The target is a bacterial pyridine nucleotide-disulphide oxidoreductase dimerisation domain-containing protein.

Target sequence: MFDLAIARTGLRDRDAVGFRPVTVASVADDHKANYPGAHPIHLRVTGDAQTGRLLGAQLVGHRESAVHKRVDVFATAIHHGMAVADVEDLDLSYTPPLGSPYDAVQVATHDWAQQHGT

Starting minibinder sequence: QNSLNSYILIYYYSKKGLIVRKGNKVYQSPMTEEEAKELYEGIIKKMKEYEKKKDDDPEDVGDLLKEIFKTNPKLRKFLKLQ

In silico complex, binder last:
């Protein structure tokens, strides 16, 4: 069975009047233990290059990849005015037995912050 | 607060078709598994094209969704969600 999940929150570049929006694309695995069922999550994080504030996020992945839960992290962070680097520093629950030590949220915010952080 | 009201969740269940959620509103449209796979692969292909260019067009997922919704009679009603 094929399951699709697409989610977005926050501002797109065209809606970011008064900011200097920059978007960085990232890909991270959902870290499921199922060896043949591993699914990539594609993320685009938009942040303000002037202040580092998180402005928006777009996620595409498999329904079992908890895309909706991950977009909720971004939405909460935007609501509270967090910087992209602050989201990277969150103590998110995680259970990867092997491979990457970071959640897909932290991979994407890390990639943005490395390119545009202070 | 416009950022929190911009949630769009699109997912497919084989028995229910395509499900679109924006905020607390839920919409259903008939869609085959093959149509849903084509939608997903089209979005992924477009996002991969962005990875090979300069990032000066951040709206590729939104633009792809608009094109797909516009050209598919079953999905045209979702254009207003963009």
């Amino acid at each position: 069975m094929f399951d699709l999940a697409i989610a977005r929150t926050g501002l797109r570049d065209r809606d970011a009047v008064g900011f200097r929006p920059v978007t960085v694309a990232s890909v991270a695995d959902d870290h499921k233990a199922n060896y043949p069922g591993a699914h990539p999550i594609h993320l685009r994080v938009t942040g303000d290059a002037q202040t580092g504030r998180l402005l928006g996020a777009q996620l595409v992945g498999h329904r079992e990849s908890a895309v909706h839960k991950r977009v909720d992290v971004f939405a909460t962070a935007i609501h509270h005015g967090m910087a992209v680097a602050d989201v990277e520093d969150l103590d998110l629950s995680y259970t990867p037995p092997l491979g990457s030590p970071y959640d897909a949220v932290q991979v994407a915010t890390h990639d943005w912050a490395q390119q545009h952080g202070t | 607060q416009n950022s929190l009201n911009s949630y769009i969740l699109i997912y497919y269940y084989s028995k229910k078709g395509l499900i679109v959620r924006k905020g607390n509103k839920v919409y259903q449209s008939p869609m085959t598994e093959e149509e849903a796979k084509e939608l997903y692969e089209g979005i992924i292909k477009k996002m991969k094209e962005y990875e090979k260019k300069k990032d000066d067009d951040p709206e590729d997922v939104g633009d792809l969704l608009k094109e797909i919704f516009k050209t598919n009679p079953k999905l045209r009603k979702f254009l207003k969600l963009q």

Every structure and binding change described here was predicted by computation, not observed in an experiment.

Step 1 tried E59->P in a binder loop, where the glutamate had hydrogen-bonded to the backbone of target D13. Predicted affinity declined from that of the starting design, which remained the parent sequence, meaning the best so far and the basis for the next mutation. The variant could not be placed reliably on the target, so no contacts explained the decline.

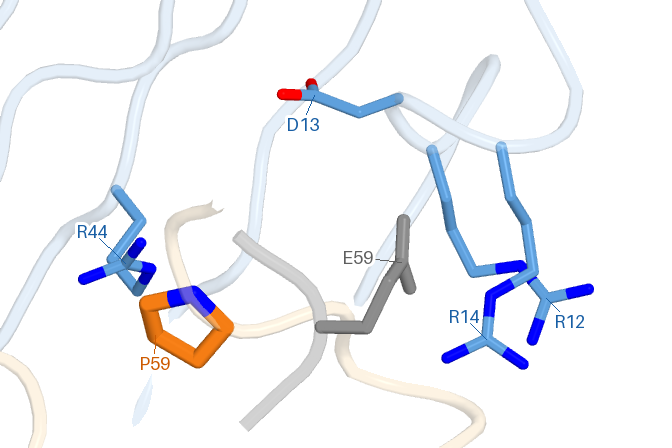
E59->P laid onto the parent's pose, with the old side chain gray, the new one orange, and target R12, D13, R14 and R44 blue. These views use one predicted model apiece and draw its polar contacts as dashes; the text follows the consensus of the predictions, so the two can differ.

Step 2 made D56->S in the same loop, at an aspartate with no consistent target contact. Computationally, this binder bound comparably to the parent sequence, and the mutation was not kept. The serine found no lasting partner either, although binder D60 gained packing and a salt bridge with target R8.

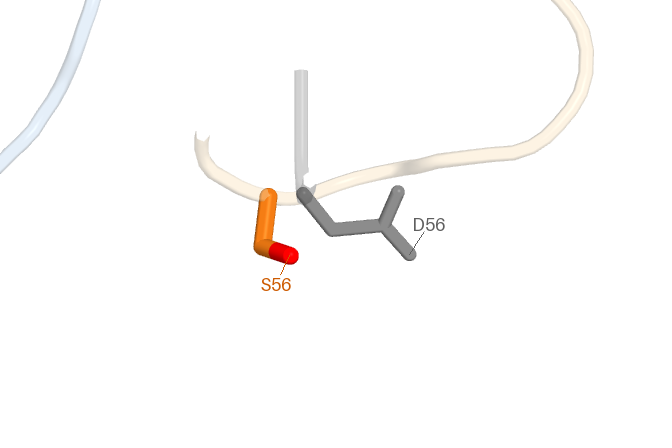
D56->S, with no target residue near enough to draw.

Step 3 combined S6->H + K37->I. Binder S6, in the N-terminal loop, had grazed target R8 and G10, while K37, in the first helix, had rested against target F2. Predicted binding moved downward, and the pair was dropped. No dependable model of the complex emerged, and neither mutation could be blamed individually.

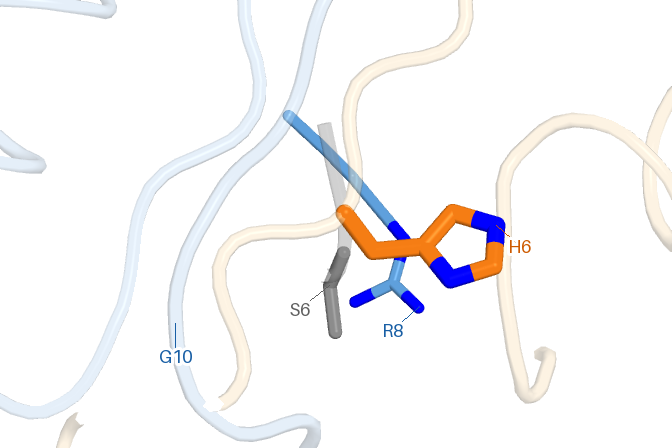
S6->H beside target R8 and G10.

Step 4 introduced L4->N + Y13->E. The binder's loop leucine had lain against target A75 and H79, and its first-strand tyrosine against target R63. The variant roughly kept its predicted affinity, and the parent sequence stood. The binder shifted: N4 only brushed target R8, E13 had no stable contact, and E33 and K37 left target F2. New hydrogen bonds from binder N5 and S6 to target T9 and R8 may have offset those losses.

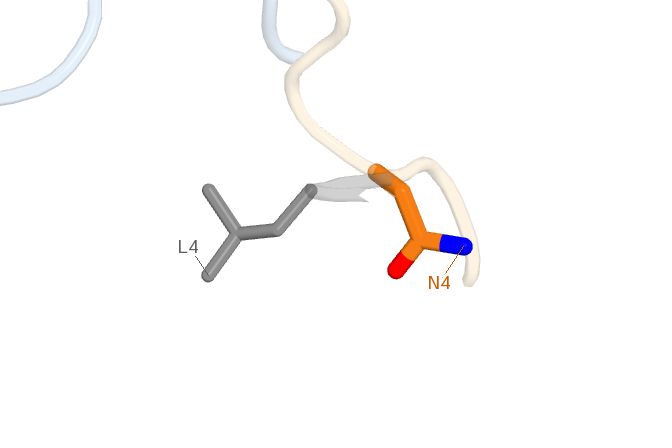
L4->N, with the old binder laid onto the new pose and no target residue near enough to draw.

Step 5 tested Y11->M + K37->R. Binder Y11, in the first strand, had lightly touched target L4 and A5, and binder K37 had packed against target F2. Predicted affinity fell below that of the parent sequence, so neither mutation was retained. The binder's placement was too uncertain to show whether losing the ring or enlarging the basic side chain mattered.

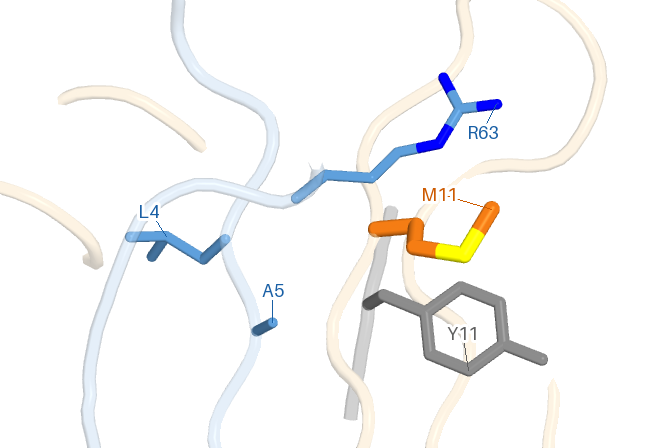
Y11->M near target L4, A5 and R63.

Step 6 made D56->S + L65->V. Binder D56 had no regular partner, and L65, in the second helix, had only just reached target I6. Computationally, this binder bound far more favorably than the parent sequence and replaced it. S56 still lacked a partner and V65 still grazed I6, but binder Y7 gained a backbone hydrogen bond to target R8, while binder Y13 and K15 settled against target F2 and M1. Because D56->S alone had changed little, the gain pointed to L65->V, possibly in cooperation with the serine. The smaller side chain may have let the binder seat itself differently.

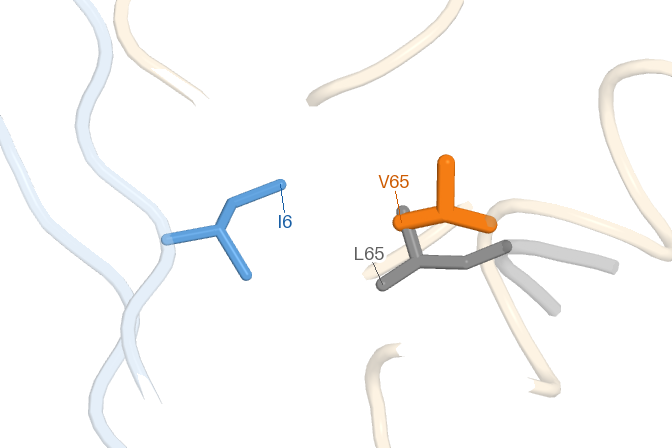
L65->V beside target I6.

Step 7 applied E59->P to the new parent sequence, in which the backbone of binder E59 hydrogen-bonded to target R44. Predicted binding moved sharply upward, and the proline was carried forward with S56 and V65. P59 preserved that bond, binder S56 paired backbones with target T23, and binder D57 formed a salt bridge with target R14, despite also approaching the negatively charged target D15. Proline restricts backbone rotation and may have steadied a loop shape that suited this parent. The same mutation had scored worse in step 1, so its value apparently depended on the surrounding sequence.

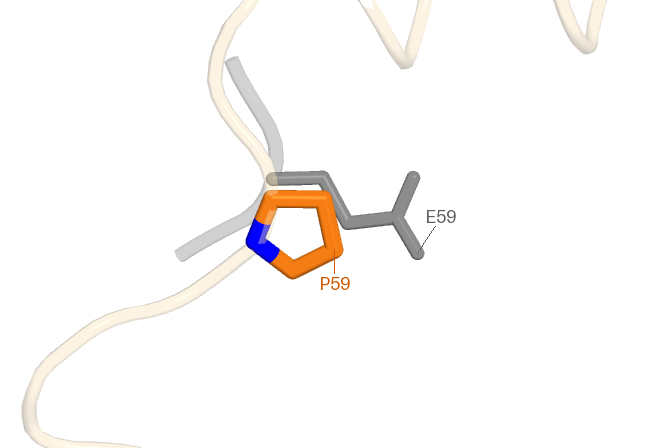
E59->P, with no target residue close enough to appear.

Step 8 tried L4->I + Y7->H in the N-terminal loop. Binder L4 now had no persistent contact, while Y7 packed against target R8 and R12 and bonded to R8 through its backbone. The variant lost much of its predicted affinity and was set aside. I4 reached a patch including target L11, F19 and I78, but H7 kept only the backbone bond, and binder S56 and D57 lost their links to target T23 and R14. Those losses probably outweighed the new packing, though the two mutations were not separated.

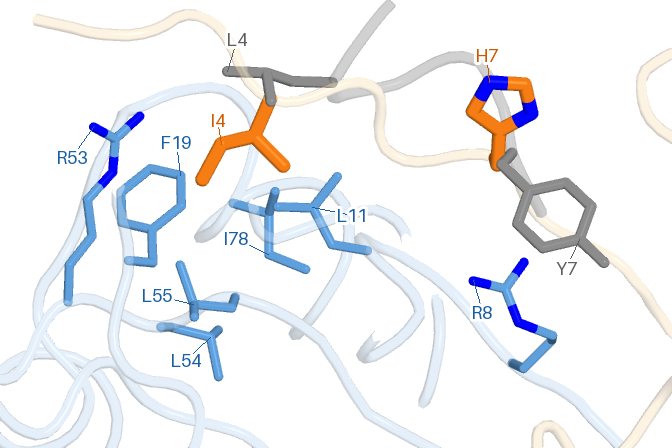
L4->I + Y7->H among target R8, L11, F19, R53, L55 and I78.

Step 9 made P58->W, replacing a binder loop proline that sat against target T23 and R44. Predicted affinity declined steeply, leaving the parent sequence in place. The tryptophan retained both contacts and added a backbone hydrogen bond to target D13, yet binder S56 lost its bond to target T23, and D57 its salt bridge to target R14. Extra bulk, or the loss of proline's rigidity, may have distorted the loop.

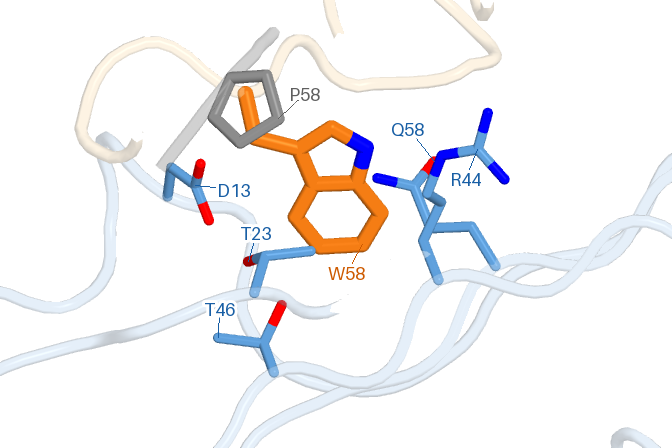
P58->W with target D13, T23, R44, T46 and Q58.

Step 10 introduced V61->I in the binder's second helix. The valine had nestled against target I6, R8 and Q58, with a backbone hydrogen bond to Q58. Computationally, this binder bound much less favorably than the parent sequence and was not kept. Isoleucine held on to I6 and Q58 but no longer packed against R8, and binder S56 lost its pairing with target T23. The site seemed to have little room for even one more carbon.

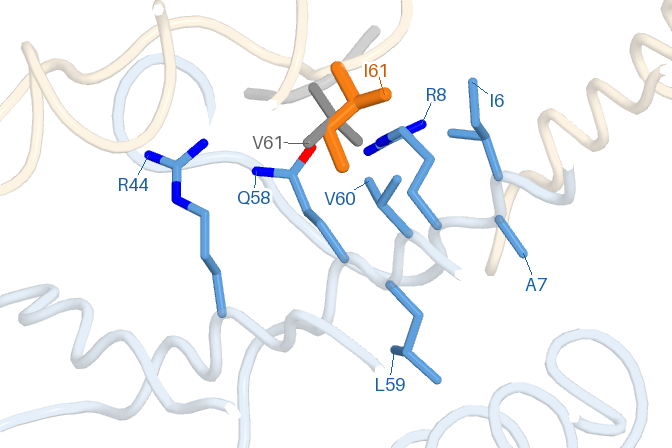
V61->I surrounded by target residues including I6, R8, Q58 and V60.

Step 11 tested L9->V in the binder's first strand, where leucine both packed against target R8 and paired with its backbone. Predicted binding went far downward, and the leucine stayed. Valine made both kinds of contact, but binder Y7 lost its bond and packing with R8, and binder I10 left target A7. Although valine generally suits strands, its shorter, branched shape may have supported these neighbors poorly.

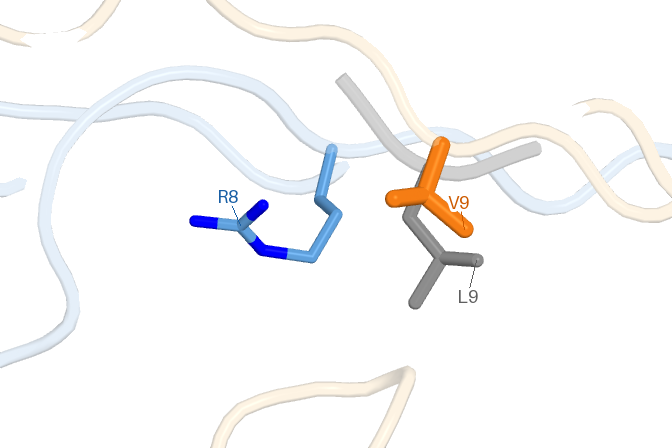
L9->V next to target R8.

Step 12 combined Y7->V + E33->D. Binder Y7 had engaged target R8 and R12, and E33, in the first helix, had leaned on target F2. The variant lost a great deal of predicted affinity and was discarded. V7 only skimmed target R8, T9, V71 and A75, whereas D33 packed against target M1 and F2 and bonded to the F2 backbone. Binder L9 and I10 also lost packing. Removing the aromatic ring may have loosened the adjoining strand, but the aspartate could have contributed too.

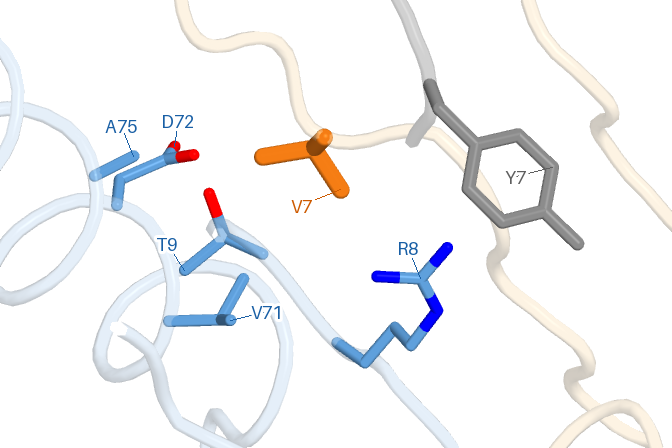
Y7->V, with the old binder laid onto the new pose, near target R8, T9, V71, D72 and A75.

Step 13 made E33->V alone, changing the binder glutamate that lay against target F2. Predicted affinity dropped far below that of the parent sequence, which was retained. Valine still touched F2, but binder Y7, L39 and S56 lost contacts with target R12, I6 and T23, respectively. The local contact did not explain this, although valine's low preference for helices might have played a part.

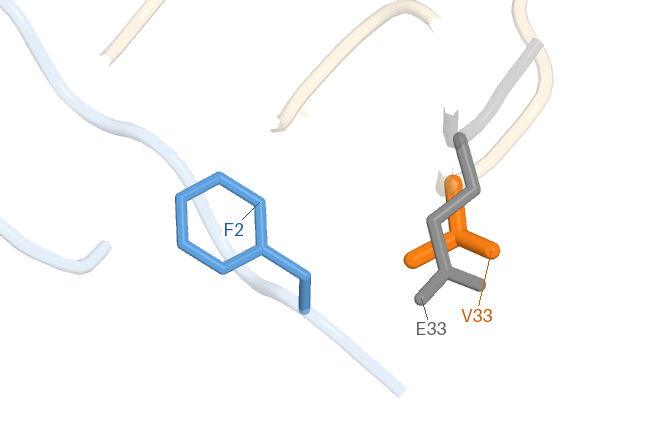
E33->V beside target F2.

Step 14 tried L64->Y in the binder's second helix, where leucine had made only glancing contact with target R44. Computationally, this binder compared very unfavorably with the parent sequence and was dropped. Tyrosine likewise only grazed R44, but the binder moved. Its L9 lost backbone pairing with target R8 and met target H68, while its I10 paired with target I6, as in the starting design. The larger ring may have disturbed helix packing enough to favor that earlier strand alignment.

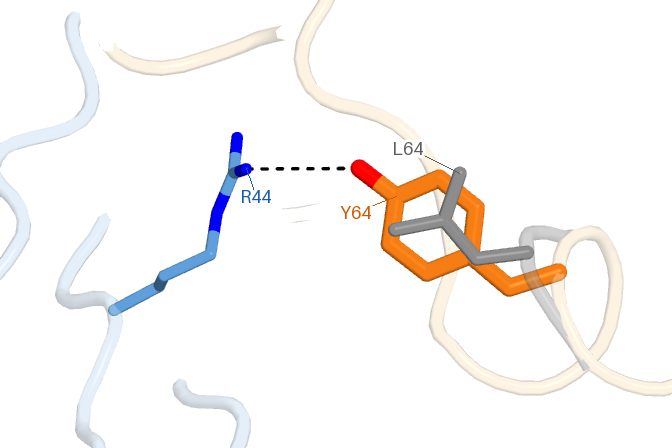
L64->Y near target R44.

Step 15 introduced L9->Q + K15->L. Binder L9 had held target R8 through packing and backbone pairing, and K15, in a loop, had rested on target M1. Predicted binding turned strongly downward, and the pair was not adopted. Both new residues kept those contacts, but binder I10 left target A7, and binder D57 left target R14 and P21. The cost appeared indirect and could not be assigned to either mutation.

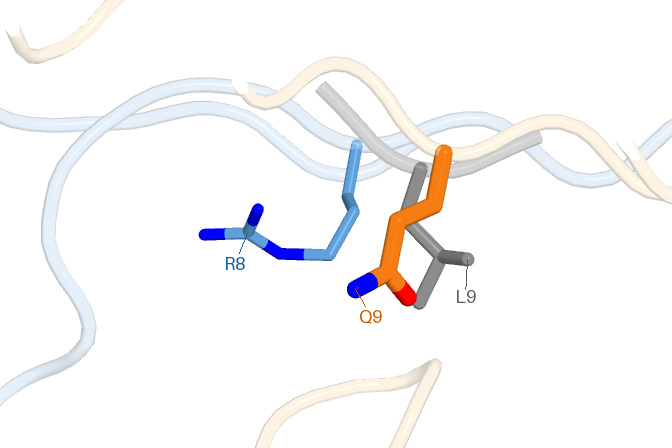
L9->Q next to target R8.

Step 16 tested A36->S + D57->I. Binder A36, in the first helix, had packed against target F2, while D57 had formed a salt bridge with target R14, touched P21 and lain near D15. The variant lost much predicted affinity, and the parent sequence stood. S36 hydrogen-bonded to the F2 backbone and I57 packed against target D13 and P21, but the salt bridge was gone, as were the loop's hydrogen bonds to target T23 and R44. Relieving the repulsion from D15 probably did not repay those losses, though the serine's share remained unknown.

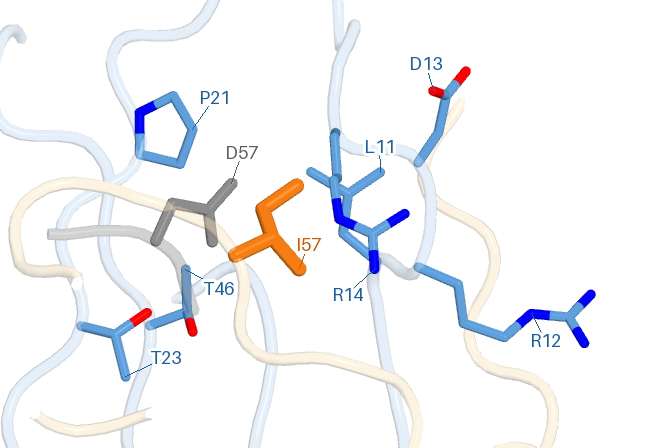
D57->I among target residues including R12, D13, R14, P21 and T23.

The best design overall came from step 7 and carried D56->S + E59->P + L65->V. It was predicted to bind far better than the start, with a confidently modelled interface.

Its sequence: QNSLNSYILIYYYSKKGLIVRKGNKVYQSPMTEEEAKELYEGIIKKMKEYEKKKDSDPPDVGDLVKEIFKTNPKLRKFLKLQ

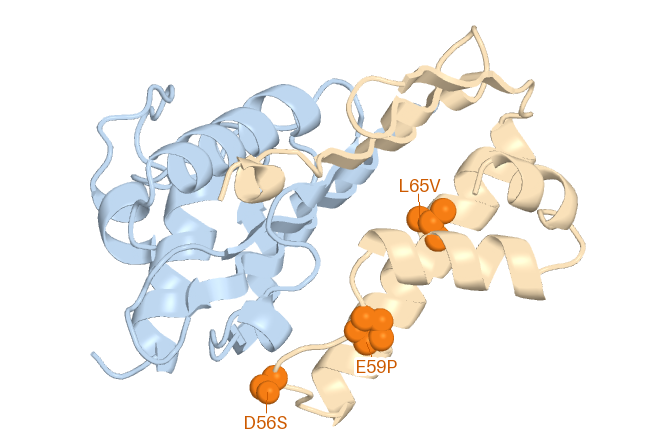
The whole final complex, with the target pale blue, the binder pale orange, and side chains that differ from the start as orange spheres.

Taken together, the predictions favored a binder whose first strand paired with the target's backbone, aligning binder L9, Y11 and Y13 with target R8, I6 and L4. Leucine was preferred to valine at binder position 9, and the aromatic Y7 covered target R8 and R12, though it was never replaced alone. In the first helix, binder E33, A36, K37 and Y40 gathered around target F2, with glutamate preferred to valine at 33. The hydrophobic binder residues L39, I43, I44 and M47 extended the interface across target L4, I6 and V60.

The predictions also favored a proline-stiffened binder loop, with S56 paired to target T23, P58 and P59 at target R44, and the acidic D57 and D60 meeting target R14 and R8. Beside target I6, small hydrophobic valines suited binder positions 61 and 65, and P59 helped only once S56 and V65 were present. The computed results argued against extra bulk at binder positions 58, 61 and 64, and against gaining peripheral contacts at the expense of the strand alignment or the loop's hold on the target.